Q: A tryptophan with its broad indole ring marks the site on this target, a bacterial DUF899 domain-containing protein. The binder is a 71-residue helical minibinder.

The target sequence is MTGHRVGTREEWRAARAKLAKLEAEYGELRRKVTESRRELPWVPVEKQYELDTGDGKKTLGELFDGRSQLLAYNIMYGPDYELGACPGCTNLGDELDATRVHLNHRDVTLVCFSRAPIERLSAYKQRMGWTFPYVSTYQSEFAFDFGLALTPEQAEQIPELKQMLEHPPGWLADWSKQVGAELKDGLRENPSFIAFARENGTVYHTYTVSAPDPFVAPYHSFLLDRTPMPPPAEPRAWRKDEYPEAVR

The starting binder is GDDDDDDEADLSLFFLRQLMFMFFFYGGDSEDAEEAKEELLELLERIRKRFPNNEEVKAEYKFYSSFLKRF

Computed backbone of the complex, before any changes:
């Protein structure tokens, strides 16, 4: 069986109308989640954080760049990654960069964080052609305080991780090779969106999410949801400059 | 559970979310993806067994079990 139907325009219209009902239900739930997210209490950030940027050290408040909201994506790129950031996180960074001017217009500053030192982030940003500020948390407790990374002591307290490391699955071993880090070190980074607001000089933490689909996924995955054929299985994510043949 | 139990659950959930994120990119509908899916389902069961009374673990177990069955 081919797995698809061929029909008349009338048959299509009838089936499409049934799908439209499901789309409306999804849209209503998405609206409710958005409303609930915006009702979360704002938690004052009492600790003073200084973070390394391509333009020198900046406080968390200075990252707002004169806007009232800060949205950040934490890219898996720790100090032990020898070959670059997680390819999946890189895909998301590529797409976030394209949104930057539109977010800026709507009073939102976009940055990305990683724990690798700023010199490595700056080189990687140049390699990828990104324009967003790419900010290192290497010299700060920020990543640990907000659950964007684990300390070595925390990682040692996860028996499921220890068990996984004894017999790592091939797909994780392949990922380890792509980033150039031992799994025990590389799996300390947490891909996340984190959001802050600033009001009357006070910075507030408002939202964090680390769950994958539908919350932390590149936008091209949502575009693929609308295409008629499922994409073929892919054994790995690719950084855009590493596809084995010319991408057409 | 106690404060130590909740702290341990948070760490195990950190690891789970991280693997679920990477499975999204490295898993598919290949034979390797089925093995990865089975390993992640087993991981979910171990975490649930360790933290049977943790509400966040119960909620995330339900969510990720449903998520994995779609692959």

How do the two meet?

A: The structures and binding effects here are all computed, and may be mistaken. The binder's first helix lays a row of hydrophobic side chains across the site, reaching that tryptophan, the target's Trp171. The second and third helices add contacts along the flanks. Residues numbered above 71 always belong to the target. Each round is compared with the template, the best design so far.

Q: Would Phe24Tyr hurt how this binder sticks to the target?

A: Likely no real effect. On the first helix, either ring rests against the target's Asp213, Ala217 and Ser221. The added hydroxyl hydrogen-bonds to Ser221, but may only be trading water for another partner. The template keeps phenylalanine.

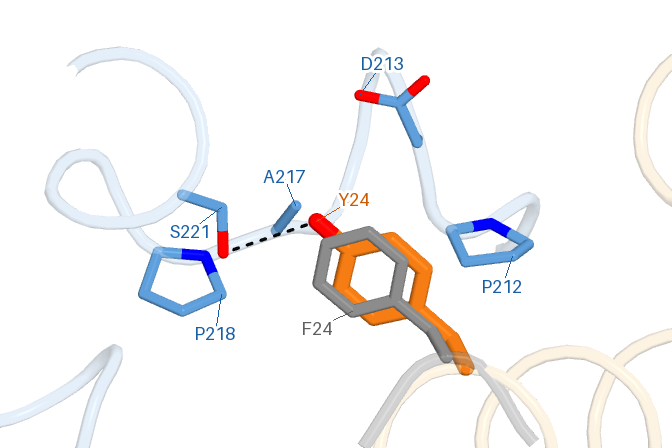
Phe24Tyr beside target Asp213, Ala217 and Ser221, with the old side chain gray, the new one orange and target residues blue. In every panel, a dashed line is a polar contact in that particular model; some don't hold up in repeat predictions, and the text doesn't count them.

Q: Is Phe67Ile a gain or a loss for binding, in your view?

A: Seemingly a wash. Phe67, on the third helix, leans on the target's Asp213, while the shorter isoleucine finds no lasting partner. That contact appears to matter little in this template, which stays as it is.

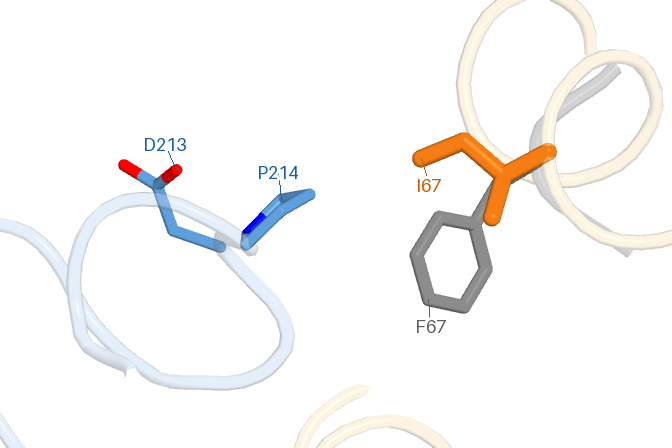
Phe67Ile near target Asp213 and Pro214.

Q: Would you expect Phe14Leu with Gly27Thr to loosen the binder's hold?

A: No, the predicted hold is about unchanged, and neither is kept. Phe14 sits against the target's Ala149, Leu150, Arg188 and Asn190, whereas leucine only grazes that area. Thr27, near the end of the first helix, gains a backbone-to-backbone hydrogen bond with Glu234. A loss and a gain may be cancelling.

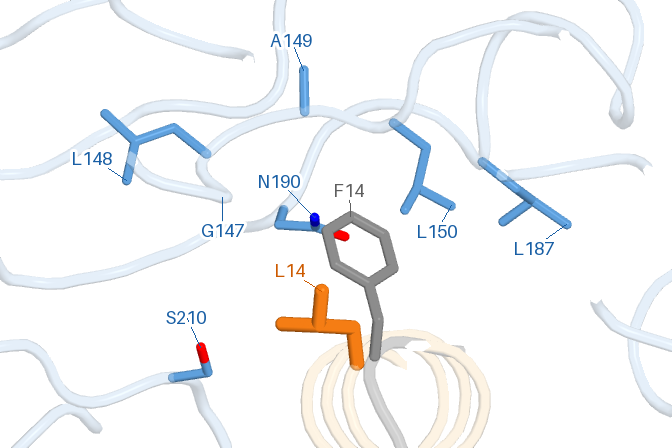
Phe14Leu among target Ala149, Leu150 and Asn190.

Q: Could Asp29Tyr give the binder a tighter hold?

A: No, the modelled hold stays similar. In the loop after the first helix, Asp29 just brushes the target's Ala233. Tyr29 bonds to Glu234, but through its backbone, so the ring itself seems to add little. It is not carried forward.

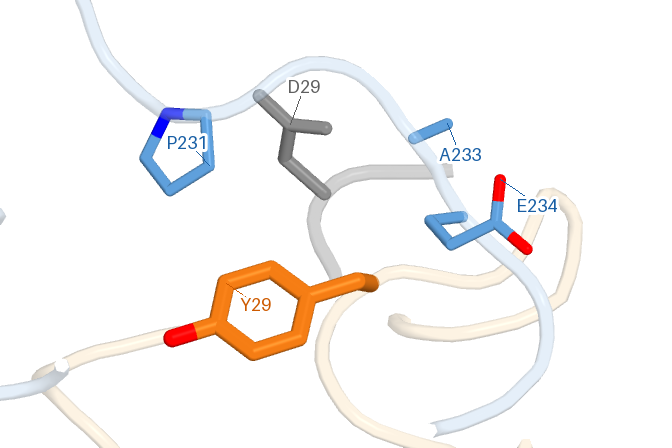
Asp29Tyr near target Ala233 and Glu234, with the old binder laid onto the new pose.

Q: For binding, is Ala36Pro an upgrade or a downgrade?

A: Neither; a sideways move is predicted. Alanine and proline both touch the target's Trp171 from the second helix. Proline can strain a helix, but a compact nonpolar side chain seems sufficient here. Alanine stays.

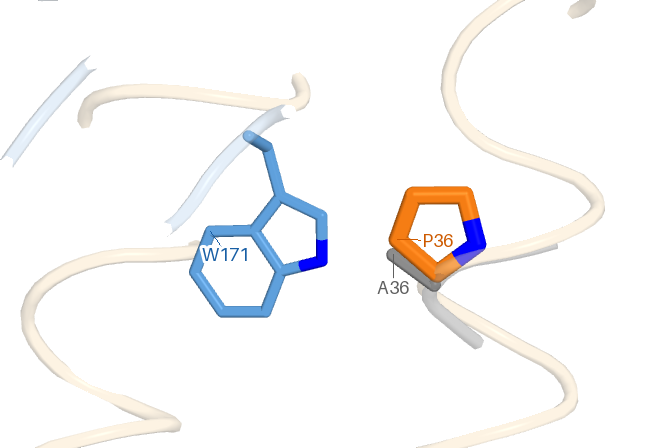
Ala36Pro beside target Trp171.

Q: Does Phe15Gly with Arg50Tyr make the association less stable?

A: No, computed stability is about the same. That is surprising: glycine gives up most of Phe15's contact with the target's Ile158, Glu160, Leu161 and Met164, and tyrosine loses Arg50's salt bridge to Glu160. New hydrogen bonds from the backbone at binder positions 14 and 18 to Asn190 may compensate, but the contacts don't fully explain it. Neither substitution is adopted.

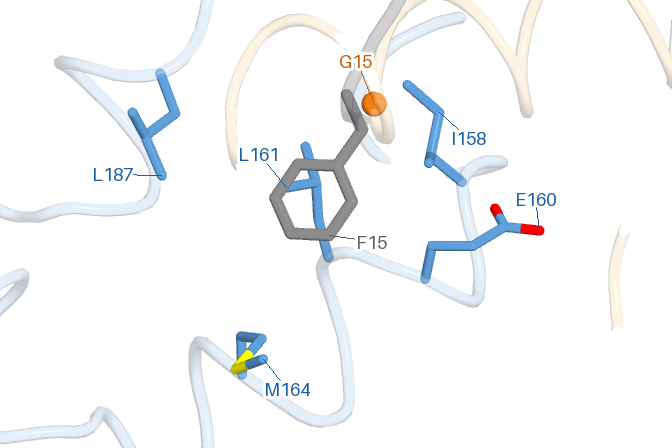
Phe15Gly facing target Ile158, Glu160, Leu161 and Met164.

Q: Would Phe14Tyr hurt how the binder sticks?

A: Yes, it's predicted to hurt, so Phe14 remains. Tyrosine hydrogen-bonds to the backbone of the target's Arg188 and Asn190, but loses phenylalanine's close fit against Ala149 and Arg188. Accommodating the hydroxyl probably pulls the ring from a better position.

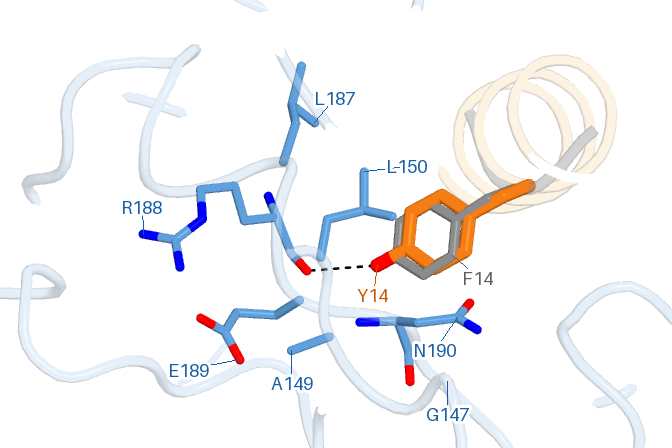
Phe14Tyr among target Ala149, Leu150, Arg188 and Asn190.

Q: Is Asp29Glu a gain or a loss?

A: Seemingly neither. The longer side chain keeps the negative charge and skims the target's Pro232 and Glu234 as well as Ala233. This loop position appears too peripheral to matter much, and the template is unchanged.

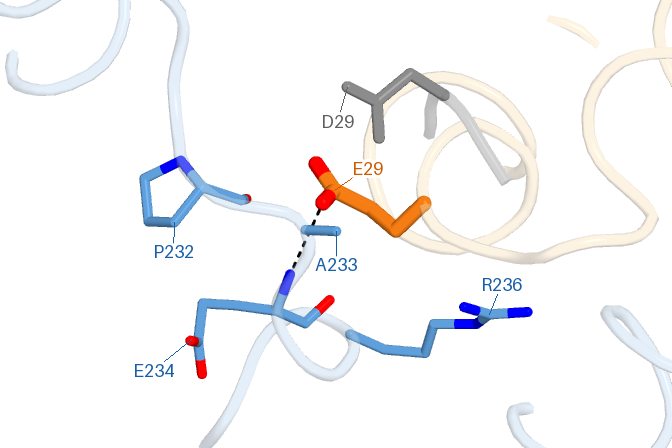
Asp29Glu near target Pro232, Ala233 and Glu234, with the old binder laid onto the new pose.

Q: Would you expect Phe14Leu with Arg50Ala to loosen the hold?

A: Yes, it loosens in the prediction, and both are dropped. Leucine again makes only glancing contact where Phe14 fits closely. Alanine, on the second helix, loses Arg50's contact with the target's Pro159 and its salt bridge to Glu160. Each position tolerated a change in an earlier pairing, so neither can be blamed alone; here nothing new appears to offset the losses.

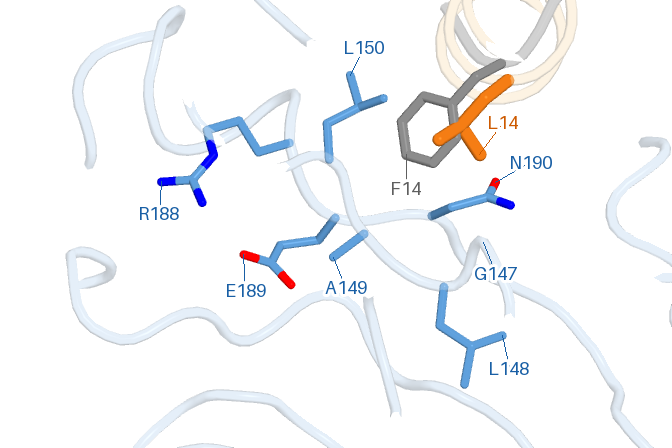
Phe14Leu near target Gly147, Leu150 and Asn190.

Q: Could Tyr26His tighten the hold?

A: No, the expected hold stays similar. Late in the first helix, Tyr26 lies against the target's Trp171, Trp175 and Arg236. The smaller, polar histidine keeps Trp175 and swaps the others for Pro87 and Ala237, apparently an even trade. It is not retained.

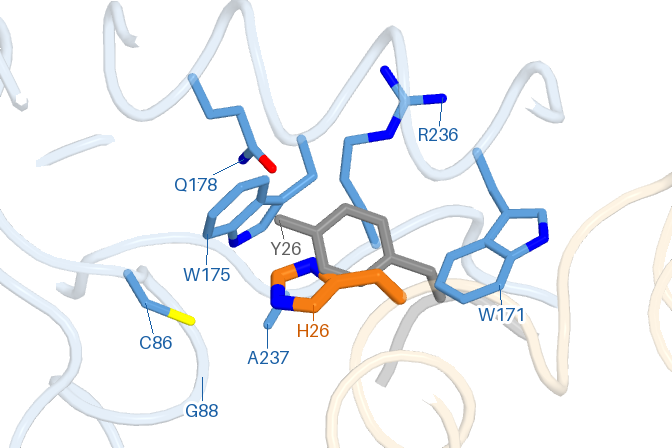
Tyr26His near target Trp171, Trp175, Arg236 and Ala237.

Q: Is Leu11Trp with Leu43Glu an upgrade or a downgrade?

A: A predicted downgrade, so both leucines stay. Trp11 keeps Leu11's contacts with the target's Gln154, Gln157 and Ile158, and adds Leu150. Glu43, like the leucine it replaces, lies against Glu160, which now brings negative charges together. Repulsion is a plausible cause, though the bulky tryptophan could also be responsible.

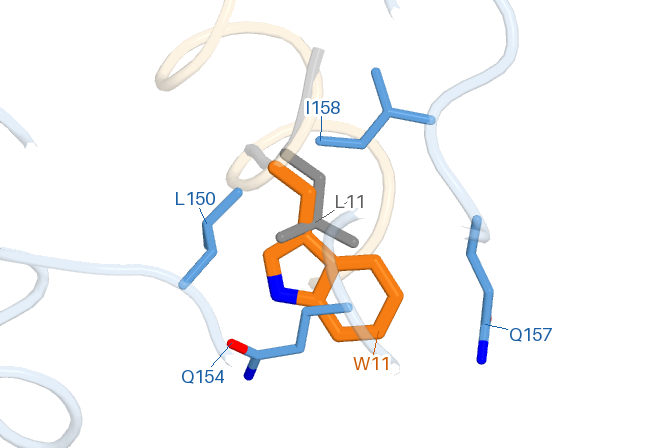
Leu11Trp beside target Leu150, Gln154, Gln157 and Ile158.

Q: Does Gln18Tyr make the association less stable?

A: Yes, it is predicted to become far less stable. From the middle of the first helix, Gln18 hydrogen-bonds to the backbone of the target's Leu187 and Glu189. Tyrosine touches Met76, Leu187 and Pro191 but makes neither bond, and the binder's Phe14 loses Ala149. A large ring probably crowds this spot and leaves polar groups without partners. The template keeps glutamine.

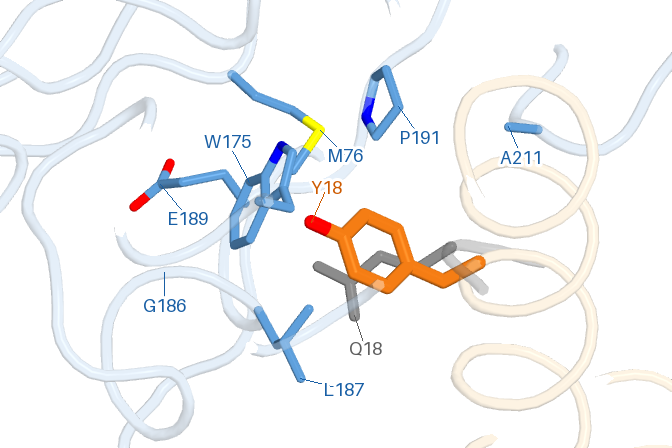
Gln18Tyr among target Met76, Leu187, Glu189 and Pro191.

Q: Would Tyr26Asp hurt how the binder sticks?

A: Likely no real effect. Aspartate loses touch with the target's Trp171 and Trp175, keeping only Arg236. Its negative charge near that arginine may make up for the missing ring. The substitution is set aside.

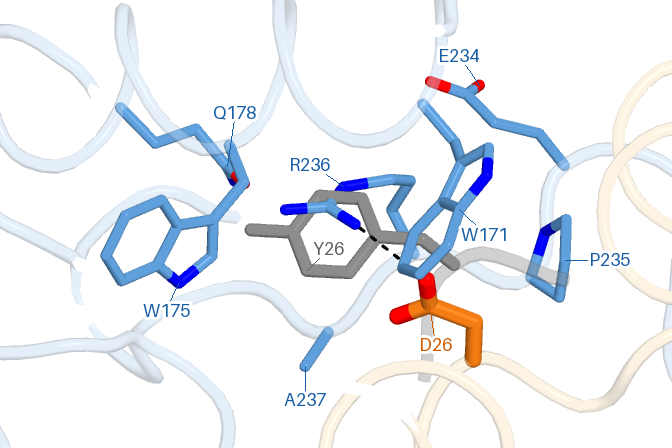
Tyr26Asp near target Trp171, Trp175 and Arg236.

Q: Is Phe63Lys a gain or a loss?

A: Seemingly a wash. On the third helix, Phe63 only brushes the target's Asp213 and Pro214. Lysine forms a salt bridge with Asp213 and lies along Pro214 and Phe215, while several first-helix contacts rearrange. The cost of taking charges out of water may absorb the benefit. Phe63 stays.

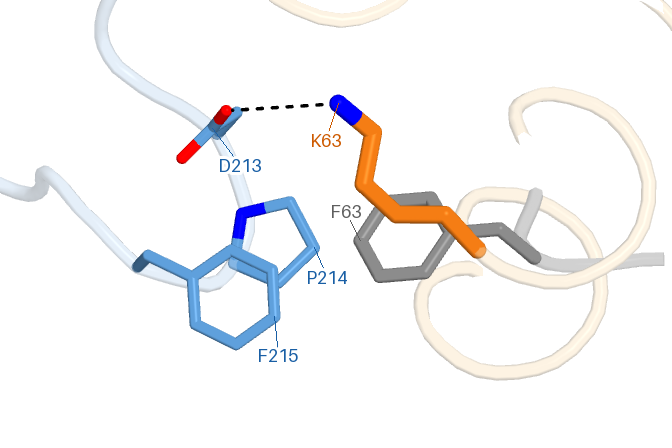
Phe63Lys beside target Asp213, Pro214 and Phe215.

Q: Would you expect Tyr26Phe to loosen the hold?

A: No, it is predicted to tighten it, and this becomes the template. Without the hydroxyl, the ring leaves the target's Trp171, keeps Trp175 and Arg236, and reaches Cys86, Pro87 and Ala237. Its backbone hydrogen-bonds to Arg236, and neighboring binder Phe25 gains Leu92. Histidine reached part of this patch without benefit, which suggests that a fully nonpolar ring suits it best.

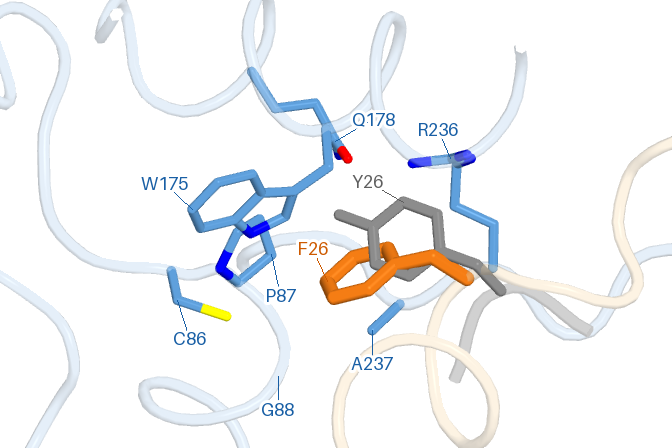
Tyr26Phe among target Cys86, Pro87, Trp175, Arg236 and Ala237.

Q: On this template, could Phe67Ile give a tighter hold?

A: No, the modelled hold is looser, so Phe67 stays. Its ring now rests on the target's Pro212, and isoleucine again makes no persistent contact. Binder Phe25 also loses Leu92. A ring against proline may be worth more than the earlier contact with Asp213, showing how one substitution can fare differently on different templates.

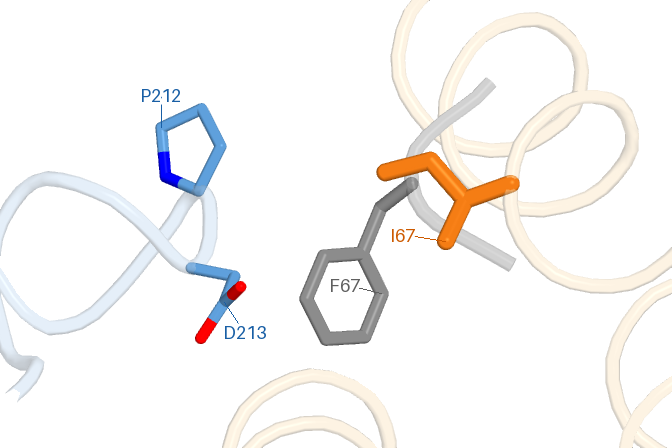
Phe67Ile near target Pro212 and Asp213.

Q: Is Gln18Thr with Gly28Ser an upgrade or a downgrade?

A: A predicted upgrade, and both join the template. Threonine trades glutamine's bonds to the target's Leu187 and Glu189 backbone for a hydrogen bond to Asn190. Ser28, at the end of the first helix, bonds to the backbone of Glu234, which glycine merely skirted. Binder Phe14 gains Leu148 and Glu189, and Leu11 gains Leu150. A smaller polar residue may let the helix settle closer, but the credit cannot be divided between the substitutions.

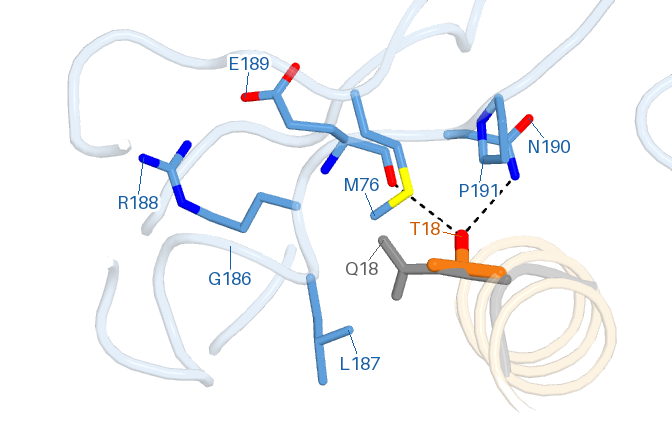
Gln18Thr near target Leu187, Glu189 and Asn190.

Q: Does Arg17Asp with Glu31Lys make the association less stable?

A: No, predicted stability is about the same, and neither is kept. Position 17, on the first helix, touches the target's Ser210 with either charge. Position 31, in the loop, stays clear of the target. Neither forms a salt bridge across the interface, which may be why reversing their charges matters little.

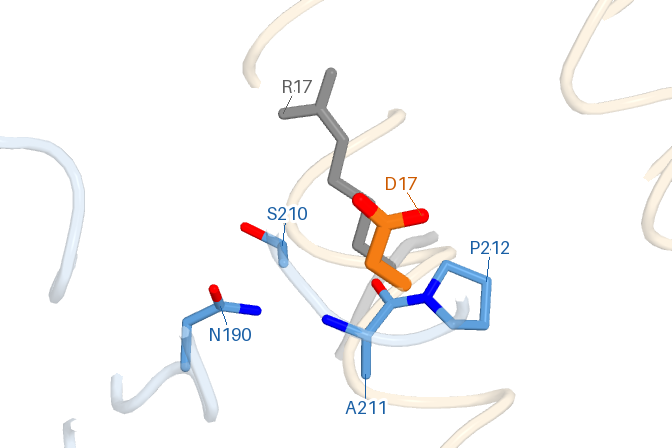
Arg17Asp beside target Ser210.

Q: Which design comes out best overall?

A: The one carrying Gln18Thr, Tyr26Phe and Gly28Ser. It has a confidently modelled interface and is predicted to bind better than the start.

Its sequence is GDDDDDDEADLSLFFLRTLMFMFFFFGSDSEDAEEAKEELLELLERIRKRFPNNEEVKAEYKFYSSFLKRF

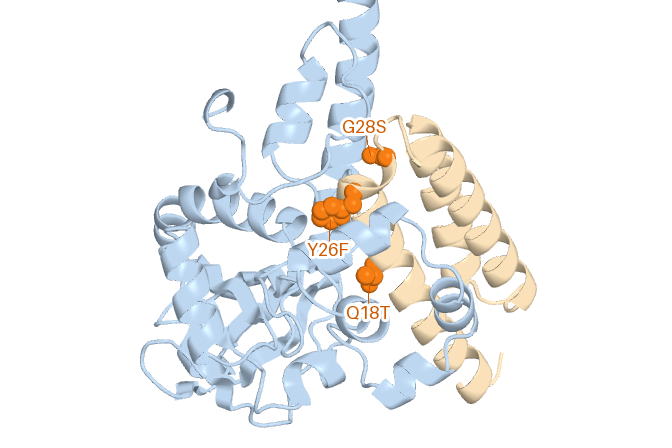
The whole final complex, with the target pale blue, the binder pale orange and the side chains that differ from the start as orange spheres.

Q: What does this target want from a binder?

A: The predictions favor a largely hydrophobic first helix with well-placed polar anchors. Phenylalanine suits position 14, against the target's Leu150 and Asn190, and position 26, between Pro87, Trp175 and Arg236. Binder Leu19, Phe21, Met22 and Phe25 fill out that face, though no round changes them. Position 18 appears to need a modest-sized hydrogen-bonding side chain; threonine is favored together with Ser28, which reaches the Glu234 backbone.

On the flanks, the predictions favor keeping Phe67 against the target's Pro212 and, less certainly, Leu43 and Arg50 beside Glu160. Binder positions 17, 29 and 31 seem tolerant, and an extra hydrogen bond or salt bridge does not by itself improve predicted binding. They argue against tyrosine at 14, against tryptophan at 11 combined with an acid at 43, and above all against a bulky ring like tyrosine at 18.